# Designing a Minibinder Against Archaeal ACR: A Residue-by-Residue Study

Target, ACR from Archaea (possibly one domain of the full protein): MIRNKTSKKVLARNLKHCHSAWAKGLGCMFTFSMKHALIFHFKKQAYADLHMFFVFHPIDVLWLDGKKRVVDLEKKLLPFTYRSARCKSKFVLEFEPGTIQKTRTKLGDLIYFANNA

Starting minibinder: MRTLRELRDELGHPFNLNDPAQRDARIELLEEIADEVEEKLGEEKVKKAREAIEKFREAKEAGMDYLSAEFMFIAIDAIKSARDILHEAIEEE

In silico complex, binder last:
Amino acid sequence: MIRNKTSKKVLARNLKHCHSAWAKGLGCMFTFSMKHALIFHFKKQAYADLHMFFVFHPIDVLWLDGKKRVVDLEKKLLPFTYRSARCKSKFVLEFEPGTIQKTRTKLGDLIYFANNA
Amino acid sequence: MRTLRELRDELGHPFNLNDPAQRDARIELLEEIADEVEEKLGEEKVKKAREAIEKFREAKEAGMDYLSAEFMFIAIDAIKSARDILHEAIEEE
Repeated sequence: MIRNKTSKKVLARNLKHCHSAWAKGLGCMFTFSMKHALIFHFKKQAYADLHMFFVFHPIDVLWLDGKKRVVDLEKKLLPFTYRSARCKSKFVLEFEPGTIQKTRTKLGDLIYFANNA
Repeated sequence: MRTLRELRDELGHPFNLNDPAQRDARIELLEEIADEVEEKLGEEKVKKAREAIEKFREAKEAGMDYLSAEFMFIAIDAIKSARDILHEAIEEE
């Protein structure tokens, strides 16, 4: 489960952790919908650019720092777009579209996620 | 003349690689980034980024299939190269 602790809303009930470079490279490629949220873990803070090449649905994105605060966000990132990171992050979270608006998630919000969801 | 932070913010807007006007506008943005970073950090700092941006322009002008993996990687390399020098310039005093 992923929660926005600041807004007290649930962002997603099902999640998958992605640690390897291979899992990060694939992301949502060749998918038509989100079945669960994705959490990408970076060992060091990095500029985590996103591409939507061969992703056939929009997604919502949160970039988090090491304290799990939202440092950047993108609502409805469209297929075949490229989104450069504006700042360094330690986690990138991907959700079905509309999640950010529905939960009123904003910059600076504190995010919680469980390791065994 | 845009500031380095304004250029970073613009670079962070998603762009659609399949749209010809957006490809043109993105290449112009990357060139503007290289110009502004060169002004502050010198020609050597931007040399590799300019080479990558030129490859992107050349691939586009040659009519390379923009749905090909090769074109996508050429575009990504140019964008990442410009992003890296831009953030270096912003972080410098």

## The site and the starting interface

The site lay mostly on loops of the target. Its centre was greasy and aromatic, with Phe53, Phe54, Leu77, Phe80 and Tyr82. Around this lay charged residues: Asp49 and Glu74 were negative, while Arg83, Arg86 and Lys88 were positive.

The starting binder met this surface with the end of helix 1, the loop after it, a second loop near residue 67, and helix 4. In the first loop, the binder's Pro14 packed on the target's Glu74, Leu77 and Arg83, and Leu17 packed on Phe53. On helix 4, the binder's Met72 and Ile76 covered the aromatic centre, while Arg83 and His87 reached the target's Tyr47.

The structures and the effects on binding described here all came from a prediction model; they are plausible estimates, and none was measured in the laboratory.

Each design below was compared with the parent sequence, meaning the best design up to that point.

## The two loops and the target's Phe80

The mutations N18A/A69L were made in the starting sequence, and the design was predicted to improve binding. In the first loop, the binder's Asn18 had packed on the target's Phe80; Ala18 made only light contact there. At the start of helix 4, Ala69 had no lasting contact, whereas Leu69 lightly touched the target's Phe54. A plausible reason is that two nonpolar side chains suited these aromatic neighbours, though the contacts were slight and the mutations were not separated. Both were carried forward.

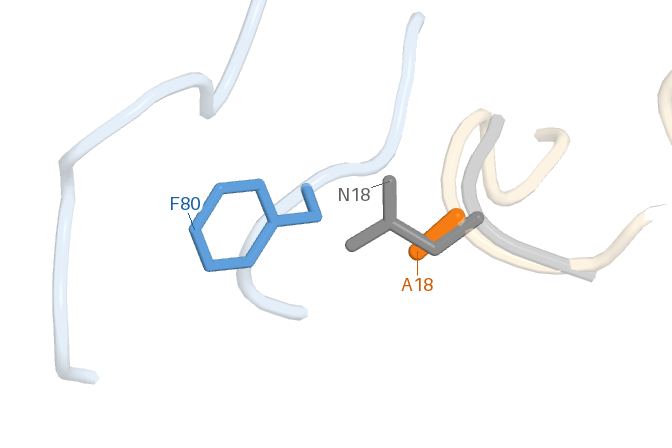
Close-up of N18A beside the target's Phe80, with the old side chain in gray, the new one in orange and the target residue in blue. In every panel, a dashed line is a polar contact in that particular model; the text follows the consensus of the predictions, so the two can differ.

L67V/R83Y came next, and this design scored far below the parent sequence. The binder's Leu67, in the second loop, had packed on the target's Phe80. Arg83, on helix 4, had formed a salt bridge with the target's Asp49 and a hydrogen bond to the backbone of Tyr47. With both residues replaced, the model gave no reliable bound arrangement, so the new contacts could not be read. Losing the positive charge opposite Asp49 may have contributed, but so may the shorter Val67. The parent sequence stayed as it was.

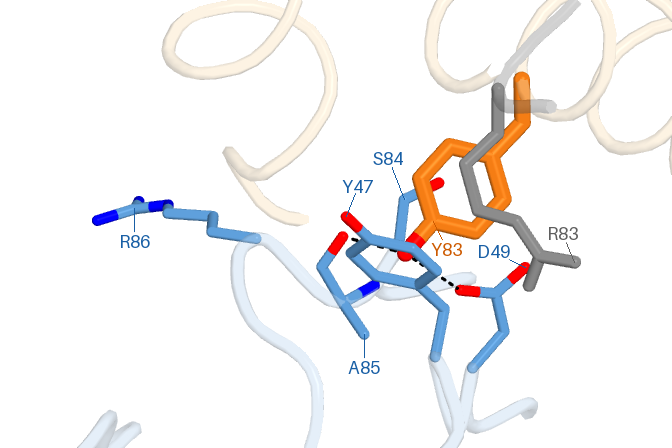
Close-up of R83Y with the target's Tyr47, Asp49, Ser84, Ala85 and Arg86.

With P14L/I76N, predicted affinity decreased sharply. The binder's Pro14 had packed on the target's Glu74, Leu77 and Arg83, and Ile76 on Phe53 and Tyr82. Again no dependable bound arrangement was predicted for the variant. Asn76 placed a polar side chain where a greasy one had faced two aromatic rings, which probably suited the site poorly. How much of the loss belonged to Leu14 remained unknown, and neither mutation was kept.

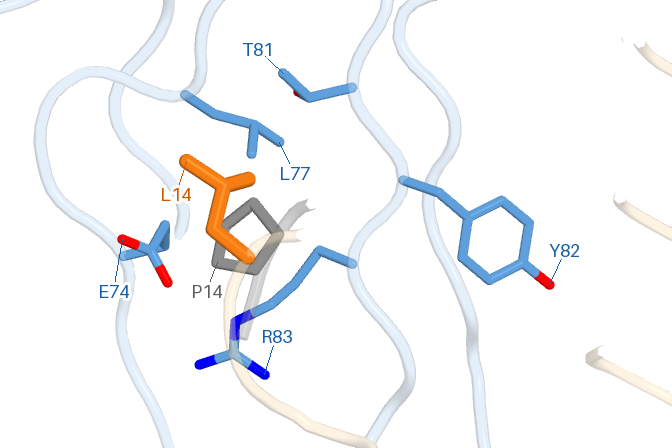
Close-up of P14L with the target's Glu74, Leu77, Thr81, Tyr82 and Arg83.

L67M was then tried alone, and predicted binding was essentially unchanged. The binder's Leu67 had packed on the target's Phe80, and Met67 did the same. Both side chains are nonpolar and of similar size, which probably explains the even result. Leu67 was retained.

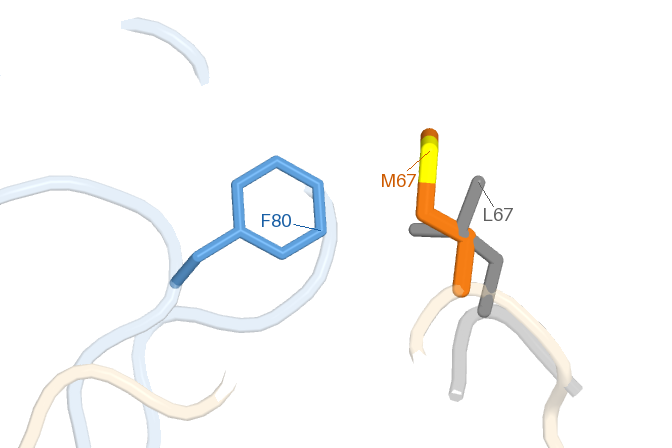
Close-up of L67M beside the target's Phe80.

R26Y/L67M also scored level with the parent sequence. On helix 2, the binder's Arg26 had made no lasting contact, while Tyr26 packed on the target's Tyr82. Met67 kept its place against Phe80. Elsewhere, the binder's Tyr66 and Leu69 gained packing on Phe80 and Phe54, but Arg8 lost its packing on Arg86 and Pro14 lost its packing on Leu77. These gains and losses may have offset one another. An added aromatic contact did not, by itself, guarantee a better prediction, and the parent sequence was unchanged.

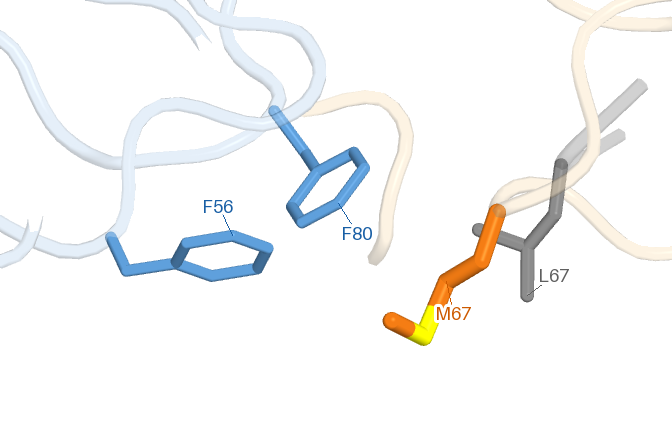
Close-up of L67M, from the design that also carried R26Y, with the target's Phe56 and Phe80.

## Helix 4 around the target's Asp49

F15S/R83N was predicted to strengthen binding. In the first loop, the binder's Phe15 had packed on the target's Tyr82 and shared a backbone-to-backbone hydrogen bond with it; Ser15 kept the hydrogen bond but lost the packing. On helix 4, Arg83 had paired with Asp49 through a salt bridge. Asn83 instead made a hydrogen bond to Asp49 and another to the backbone of Ala85, and it packed on Ser84.

The smaller, uncharged Asn83 may have suited these polar neighbours better than Arg83. The binder's Tyr66, Leu69 and Phe71 also gained packing on the target's Phe80, Phe54 and Phe53, respectively. Because the mutations came together, their shares of the improvement could not be divided. Both joined the parent sequence.

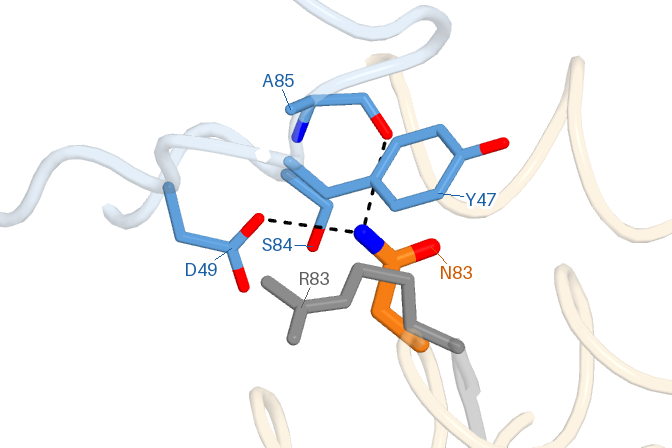
Close-up of R83N with the target's Tyr47, Asp49, Ser84 and Ala85.

H13Q/Y66A left predicted affinity about where it was. In the first loop, the binder's His13 had only grazed the target's Tyr82 and Arg86, and Gln13 behaved similarly. In the second loop, Tyr66 had packed on Phe80, whereas Ala66 made only slight contact with Phe53. The binder's Phe71 also lost its packing on Phe53. The even score suggested that these aromatic contacts added little, unless Gln13 compensated for their loss. Neither mutation was carried forward.

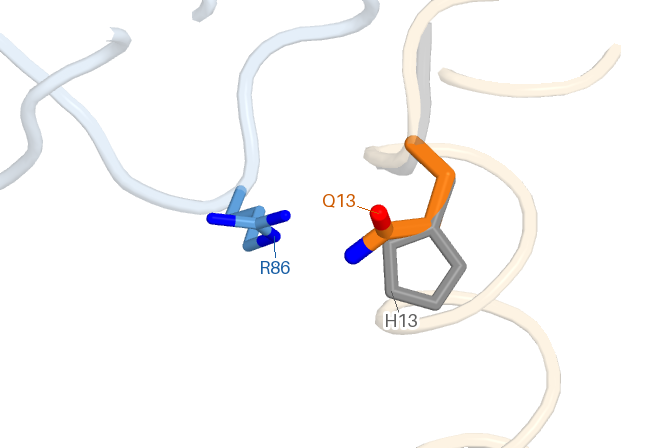
Close-up of H13Q with the target's Arg86.

K80A was predicted to impair binding severely. The binder's Lys80, on helix 4, had lain near the target's Asp49 and Tyr82 with only light contact; Ala80 kept a light touch on Tyr82 alone. Removing a positive charge near the negative Asp49 was a likely cause. The binder's Tyr66, Met72 and Asn83 also each lost a packing contact. Lys80 stayed in the parent sequence, a reminder that a residue with few direct contacts can still matter to the prediction.

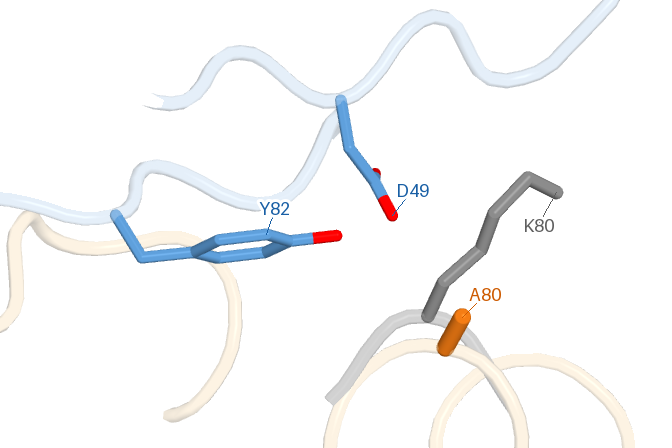
Close-up of K80A with the target's Asp49 and Tyr82.

L67M was tested again, now alongside Ser15 and Asn83, and this time the design scored below the parent sequence. Met67 still packed on the target's Phe80, as Leu67 had. However, the binder's Asn83 and His87 lost their hydrogen bonds to the backbone of Ala85, and Asn83 no longer packed on Ser84. Those losses may account for the lower score, though why a change in the loop accompanied them was not clear. The same mutation had been neutral in the earlier parent, so its effect depended on the surrounding sequence. Leu67 was kept.

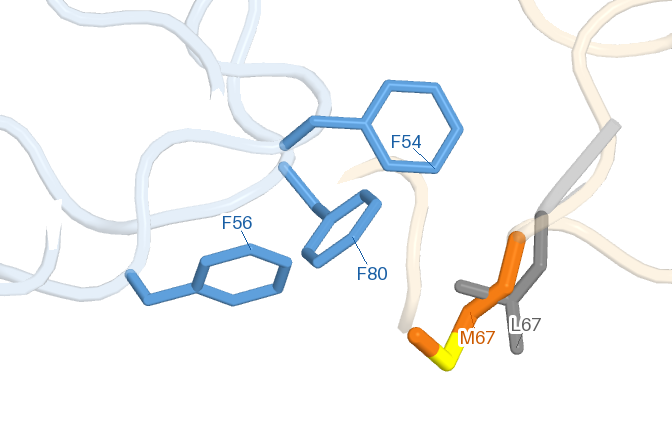
Close-up of L67M with the target's Phe54, Phe56 and Phe80.

## Helix 4 against the target's Phe53 and Phe54

Y66F/F71W was predicted to weaken binding. The binder's Tyr66 had packed on the target's Phe80, but Phe66, which lacks the hydroxyl group, made only slight contact there. On helix 4, Trp71 packed on Phe53 just as Phe71 had. The bulkier Trp71 may have fitted less comfortably, but the contacts did not show this, and the two mutations were not separated. The parent sequence kept Tyr66 and Phe71.

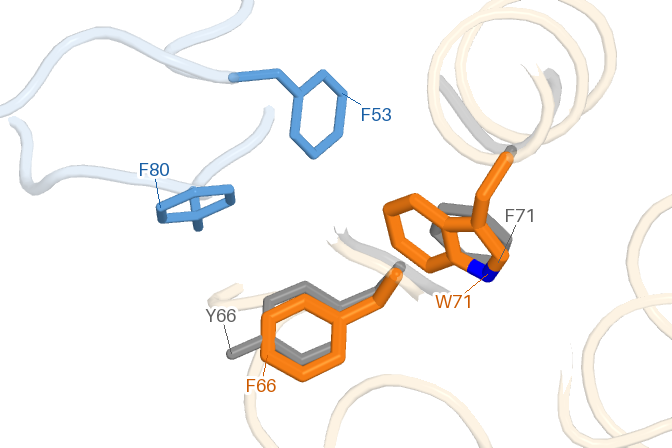
Close-up of Y66F and F71W with the target's Phe53 and Phe80.

M72R scored far below the parent sequence. The binder's Met72 had packed on the target's Met29, Phe53 and Phe54. Arg72 kept all of these contacts and added packing and a hydrogen bond to His51. More contacts therefore came with a much poorer prediction. The likely reason is that a charged side chain was a poor match for such greasy surroundings. Met72 was retained.

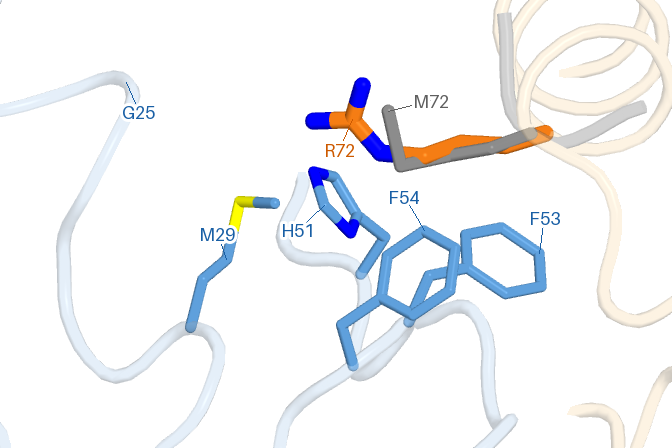
Close-up of M72R with the target's Gly25, Met29, His51, Phe53 and Phe54.

M72F, at the same position, was also predicted to impair binding, though less severely than M72R. Phe72 still packed on the target's Phe53 and Phe54 and gained Phe80, but it lost Met29. It preserved the greasy character of Met72 with a bulkier, more rigid ring, which may have fitted less well. The binder's Tyr66 and Phe71 also lost their packing on Phe80 and Phe53. Met72 remained in place.

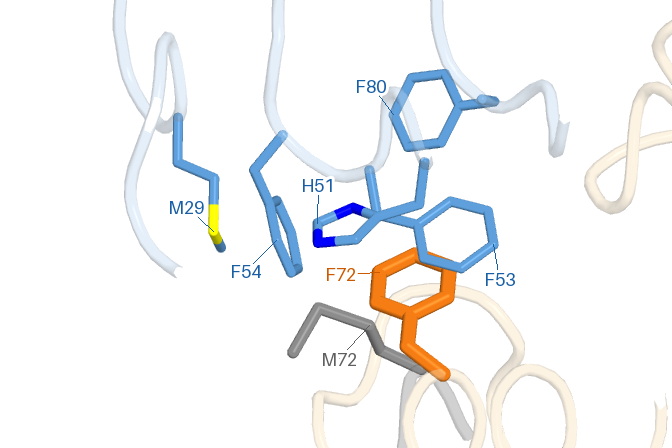
Close-up of M72F with the target's Met29, His51, Phe53, Phe54 and Phe80.

## The charged rim and the end of helix 1

With R8E/E91M, predicted affinity fell steeply. On helix 1, the binder's Arg8 had packed on the target's Arg86. Near the end of helix 4, Glu91 had made a hydrogen bond to Tyr47 and a salt bridge with Lys88. No reliable bound arrangement emerged for the variant. Met91 could not replace the negative charge facing Lys88, which may have been costly. Glu8 might have been expected to suit the positive Arg86, yet any such benefit did not rescue the design. Both original residues were kept.

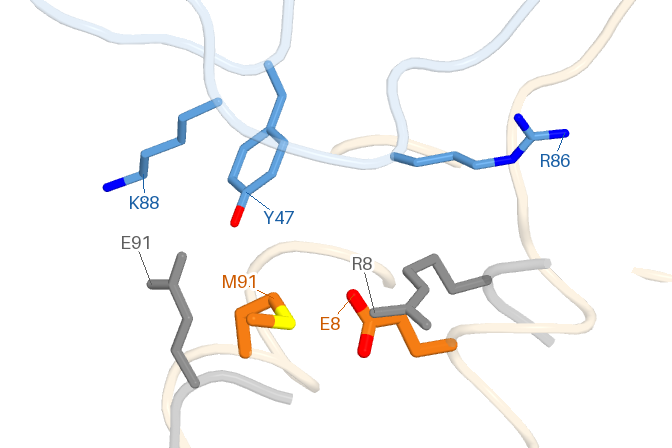
Close-up of R8E and E91M laid onto the earlier design's pose, with the target's Tyr47, Arg86 and Lys88.

G12H/Y66L was predicted to weaken binding greatly. At the end of helix 1, the backbone of the binder's Gly12 had made hydrogen bonds to the target's Arg83 and Arg86. His12 kept the one to Arg83, lost the one to Arg86, and added side-chain contacts with both. Leu66 touched Phe80 only lightly. A larger side chain at position 12 may have been hard to accommodate, but the contacts alone did not explain so large a drop. The parent sequence kept Gly12 and Tyr66.

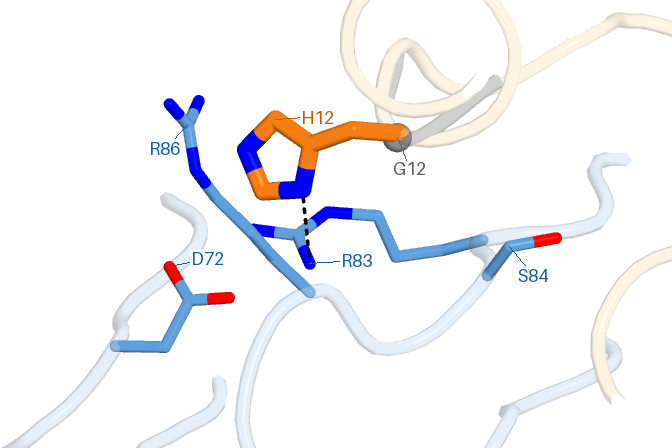
Close-up of G12H with the target's Asp72, Arg83, Ser84 and Arg86.

P14M/H87Y also scored far below the parent sequence. Met14 still packed on the target's Glu74 and Leu77, but exchanged Arg83 for Thr81. On helix 4, Tyr87 retained packing on Tyr47 and the hydrogen bond to the backbone of Ala85. It lost packing on Arg86 and gained contacts with Asp49, including a hydrogen bond. Several contacts were simply traded for others, so the size of the loss was not explained. Pro14 and His87 were kept.

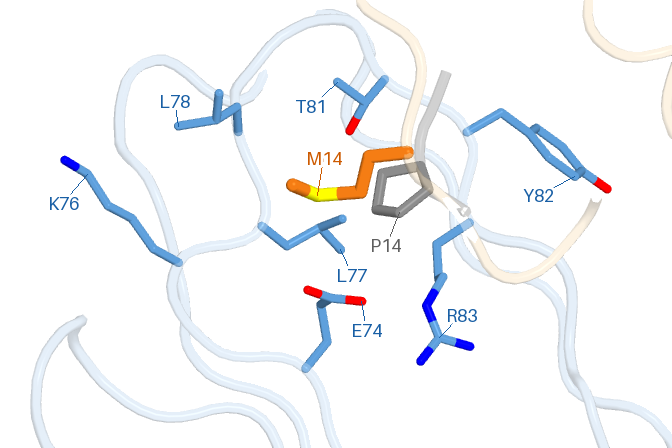
Close-up of P14M with the target's Glu74, Lys76, Leu77, Leu78, Thr81, Tyr82 and Arg83.

H13R, made alone, was predicted to improve binding. In the loop just after helix 1, both the binder's His13 and its replacement Arg13 lay lightly against the target's Tyr82 and Arg86. The contacts gave no reason for the gain, and a positive charge near Arg86 would not obviously be helpful. The mutation was carried forward because of its score, with its mechanism left open.

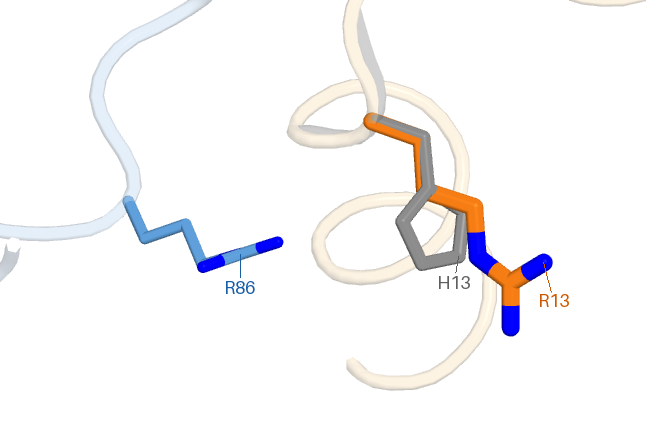
Close-up of H13R with the target's Arg86.

## The second loop, helix 4 and helix 3

L67M/I79G scored about level with the parent sequence. Met67 again packed on the target's Phe80. On helix 4, the binder's Ile79 had packed on Tyr82, while Gly79 only brushed Asp49 and Tyr82. The binder's Arg26 gained packing on Tyr82, and the backbone of Lys80 gained a hydrogen bond to it, which may have offset the loss. Asn83 lost its packing on Ser84 here too, so that loss alone did not mark a poor design. The parent sequence did not change.

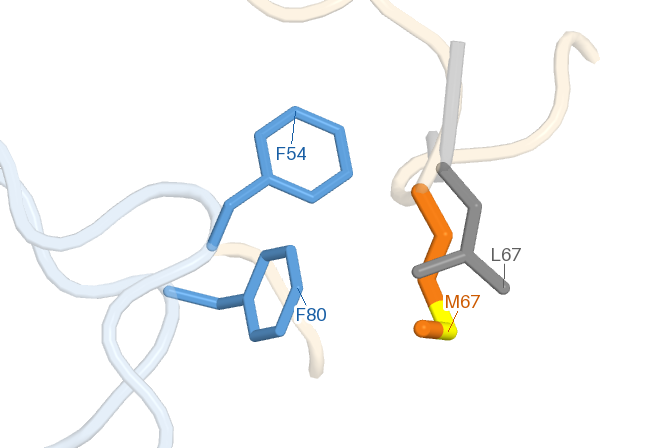
Close-up of L67M, from the design that also carried I79G, with the target's Phe54 and Phe80.

P14E/N16Q was predicted to impair binding severely. The binder's Glu14 still packed on the target's Leu77, but it put a negative charge close to the negative Glu74, where repulsion was likely. Farther along the loop, Gln16 gained packing on Thr81 and a hydrogen bond to the backbone of Pro79, where Asn16 had made only light contact. Those gains did not offset the loss. Pro14 and Asn16 remained.

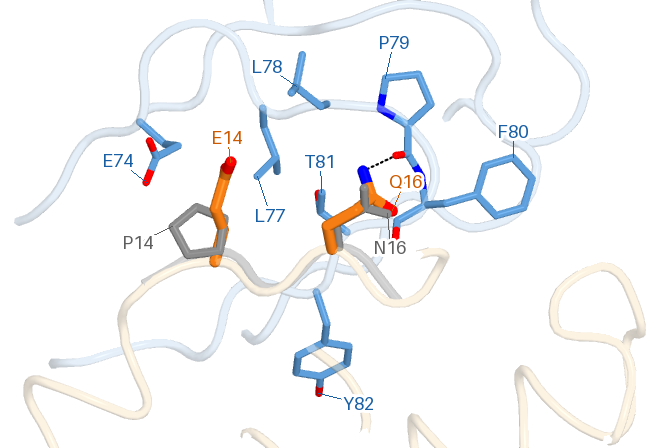
Close-up of P14E and N16Q with the target's Glu74, Leu77, Leu78, Pro79, Phe80, Thr81 and Tyr82.

E61D made no real difference to predicted binding. The binder's Glu61, on helix 3, had no lasting contact with the target, and neither did Asp61. Both side chains are negatively charged and differ little in size, so an even result was unsurprising. Glu61 was retained.

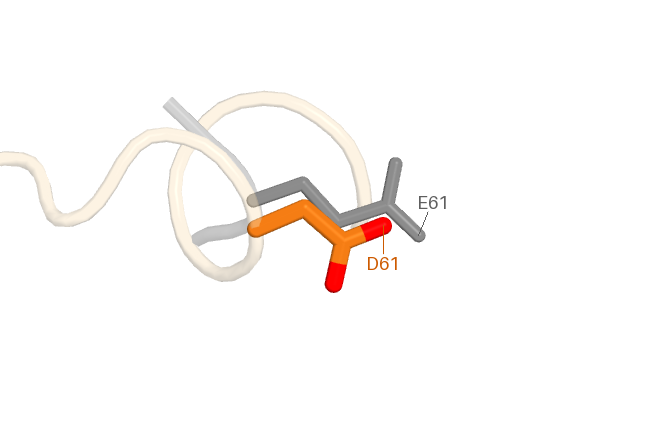
Close-up of E61D, where no target residue was close enough to be drawn.

## The best sequence

The best design carried H13R, F15S, N18A, A69L and R83N together. It was predicted to bind far better than the starting sequence, and its modelled interface was confident.

Best minibinder: MRTLRELRDELGRPSNLADPAQRDARIELLEEIADEVEEKLGEEKVKKAREAIEKFREAKEAGMDYLSLEFMFIAIDAIKSANDILHEAIEEE

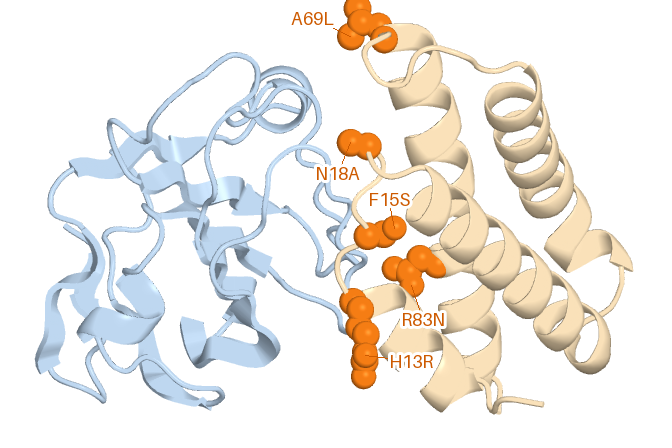
The whole final complex, with the target in pale blue, the binder in pale orange and the side chains that differ from the start shown as orange spheres.

## What this target wants from a binder

The predictions favored a greasy, well-fitted centre on helix 4. Position 72 gave the clearest lesson: Met72 was preferred to both the charged Arg and the bulkier Phe beside the target's Met29, Phe53 and Phe54. Leu69 and Ile76 fitted the same pattern, although their mutations were tested only in pairs. At position 67, Leu was the safer choice, since Met ranged from neutral to harmful. Tyr66 was less certain: Ala66 was tolerated alongside H13Q, while Phe66 and Leu66 appeared in poorer designs with other mutations.

Around that centre, charge and polarity mattered. Lys80 was strongly favored near Asp49, and Asn83 was part of a better design that placed it among Asp49, Ser84 and Ala85. Glu91 suited Tyr47 and Lys88, though its replacement was tested only together with R8E.

In the first loop, the predictions favored keeping Pro14. Leu, Met and Glu all appeared there in much poorer designs, but always with a second mutation. A negative charge beside Glu74 was especially doubtful. Gly12 also appeared worth keeping, with the same caution about paired mutations. Arg13 was favored for reasons the contacts did not reveal, while Ser15 and Ala18 were supported only as parts of successful pairs.

The broader advice was to match the character of each neighbourhood before adding contacts. Arg72 gained contacts and still scored far worse, whereas Lys80 touched the target lightly and was costly to remove.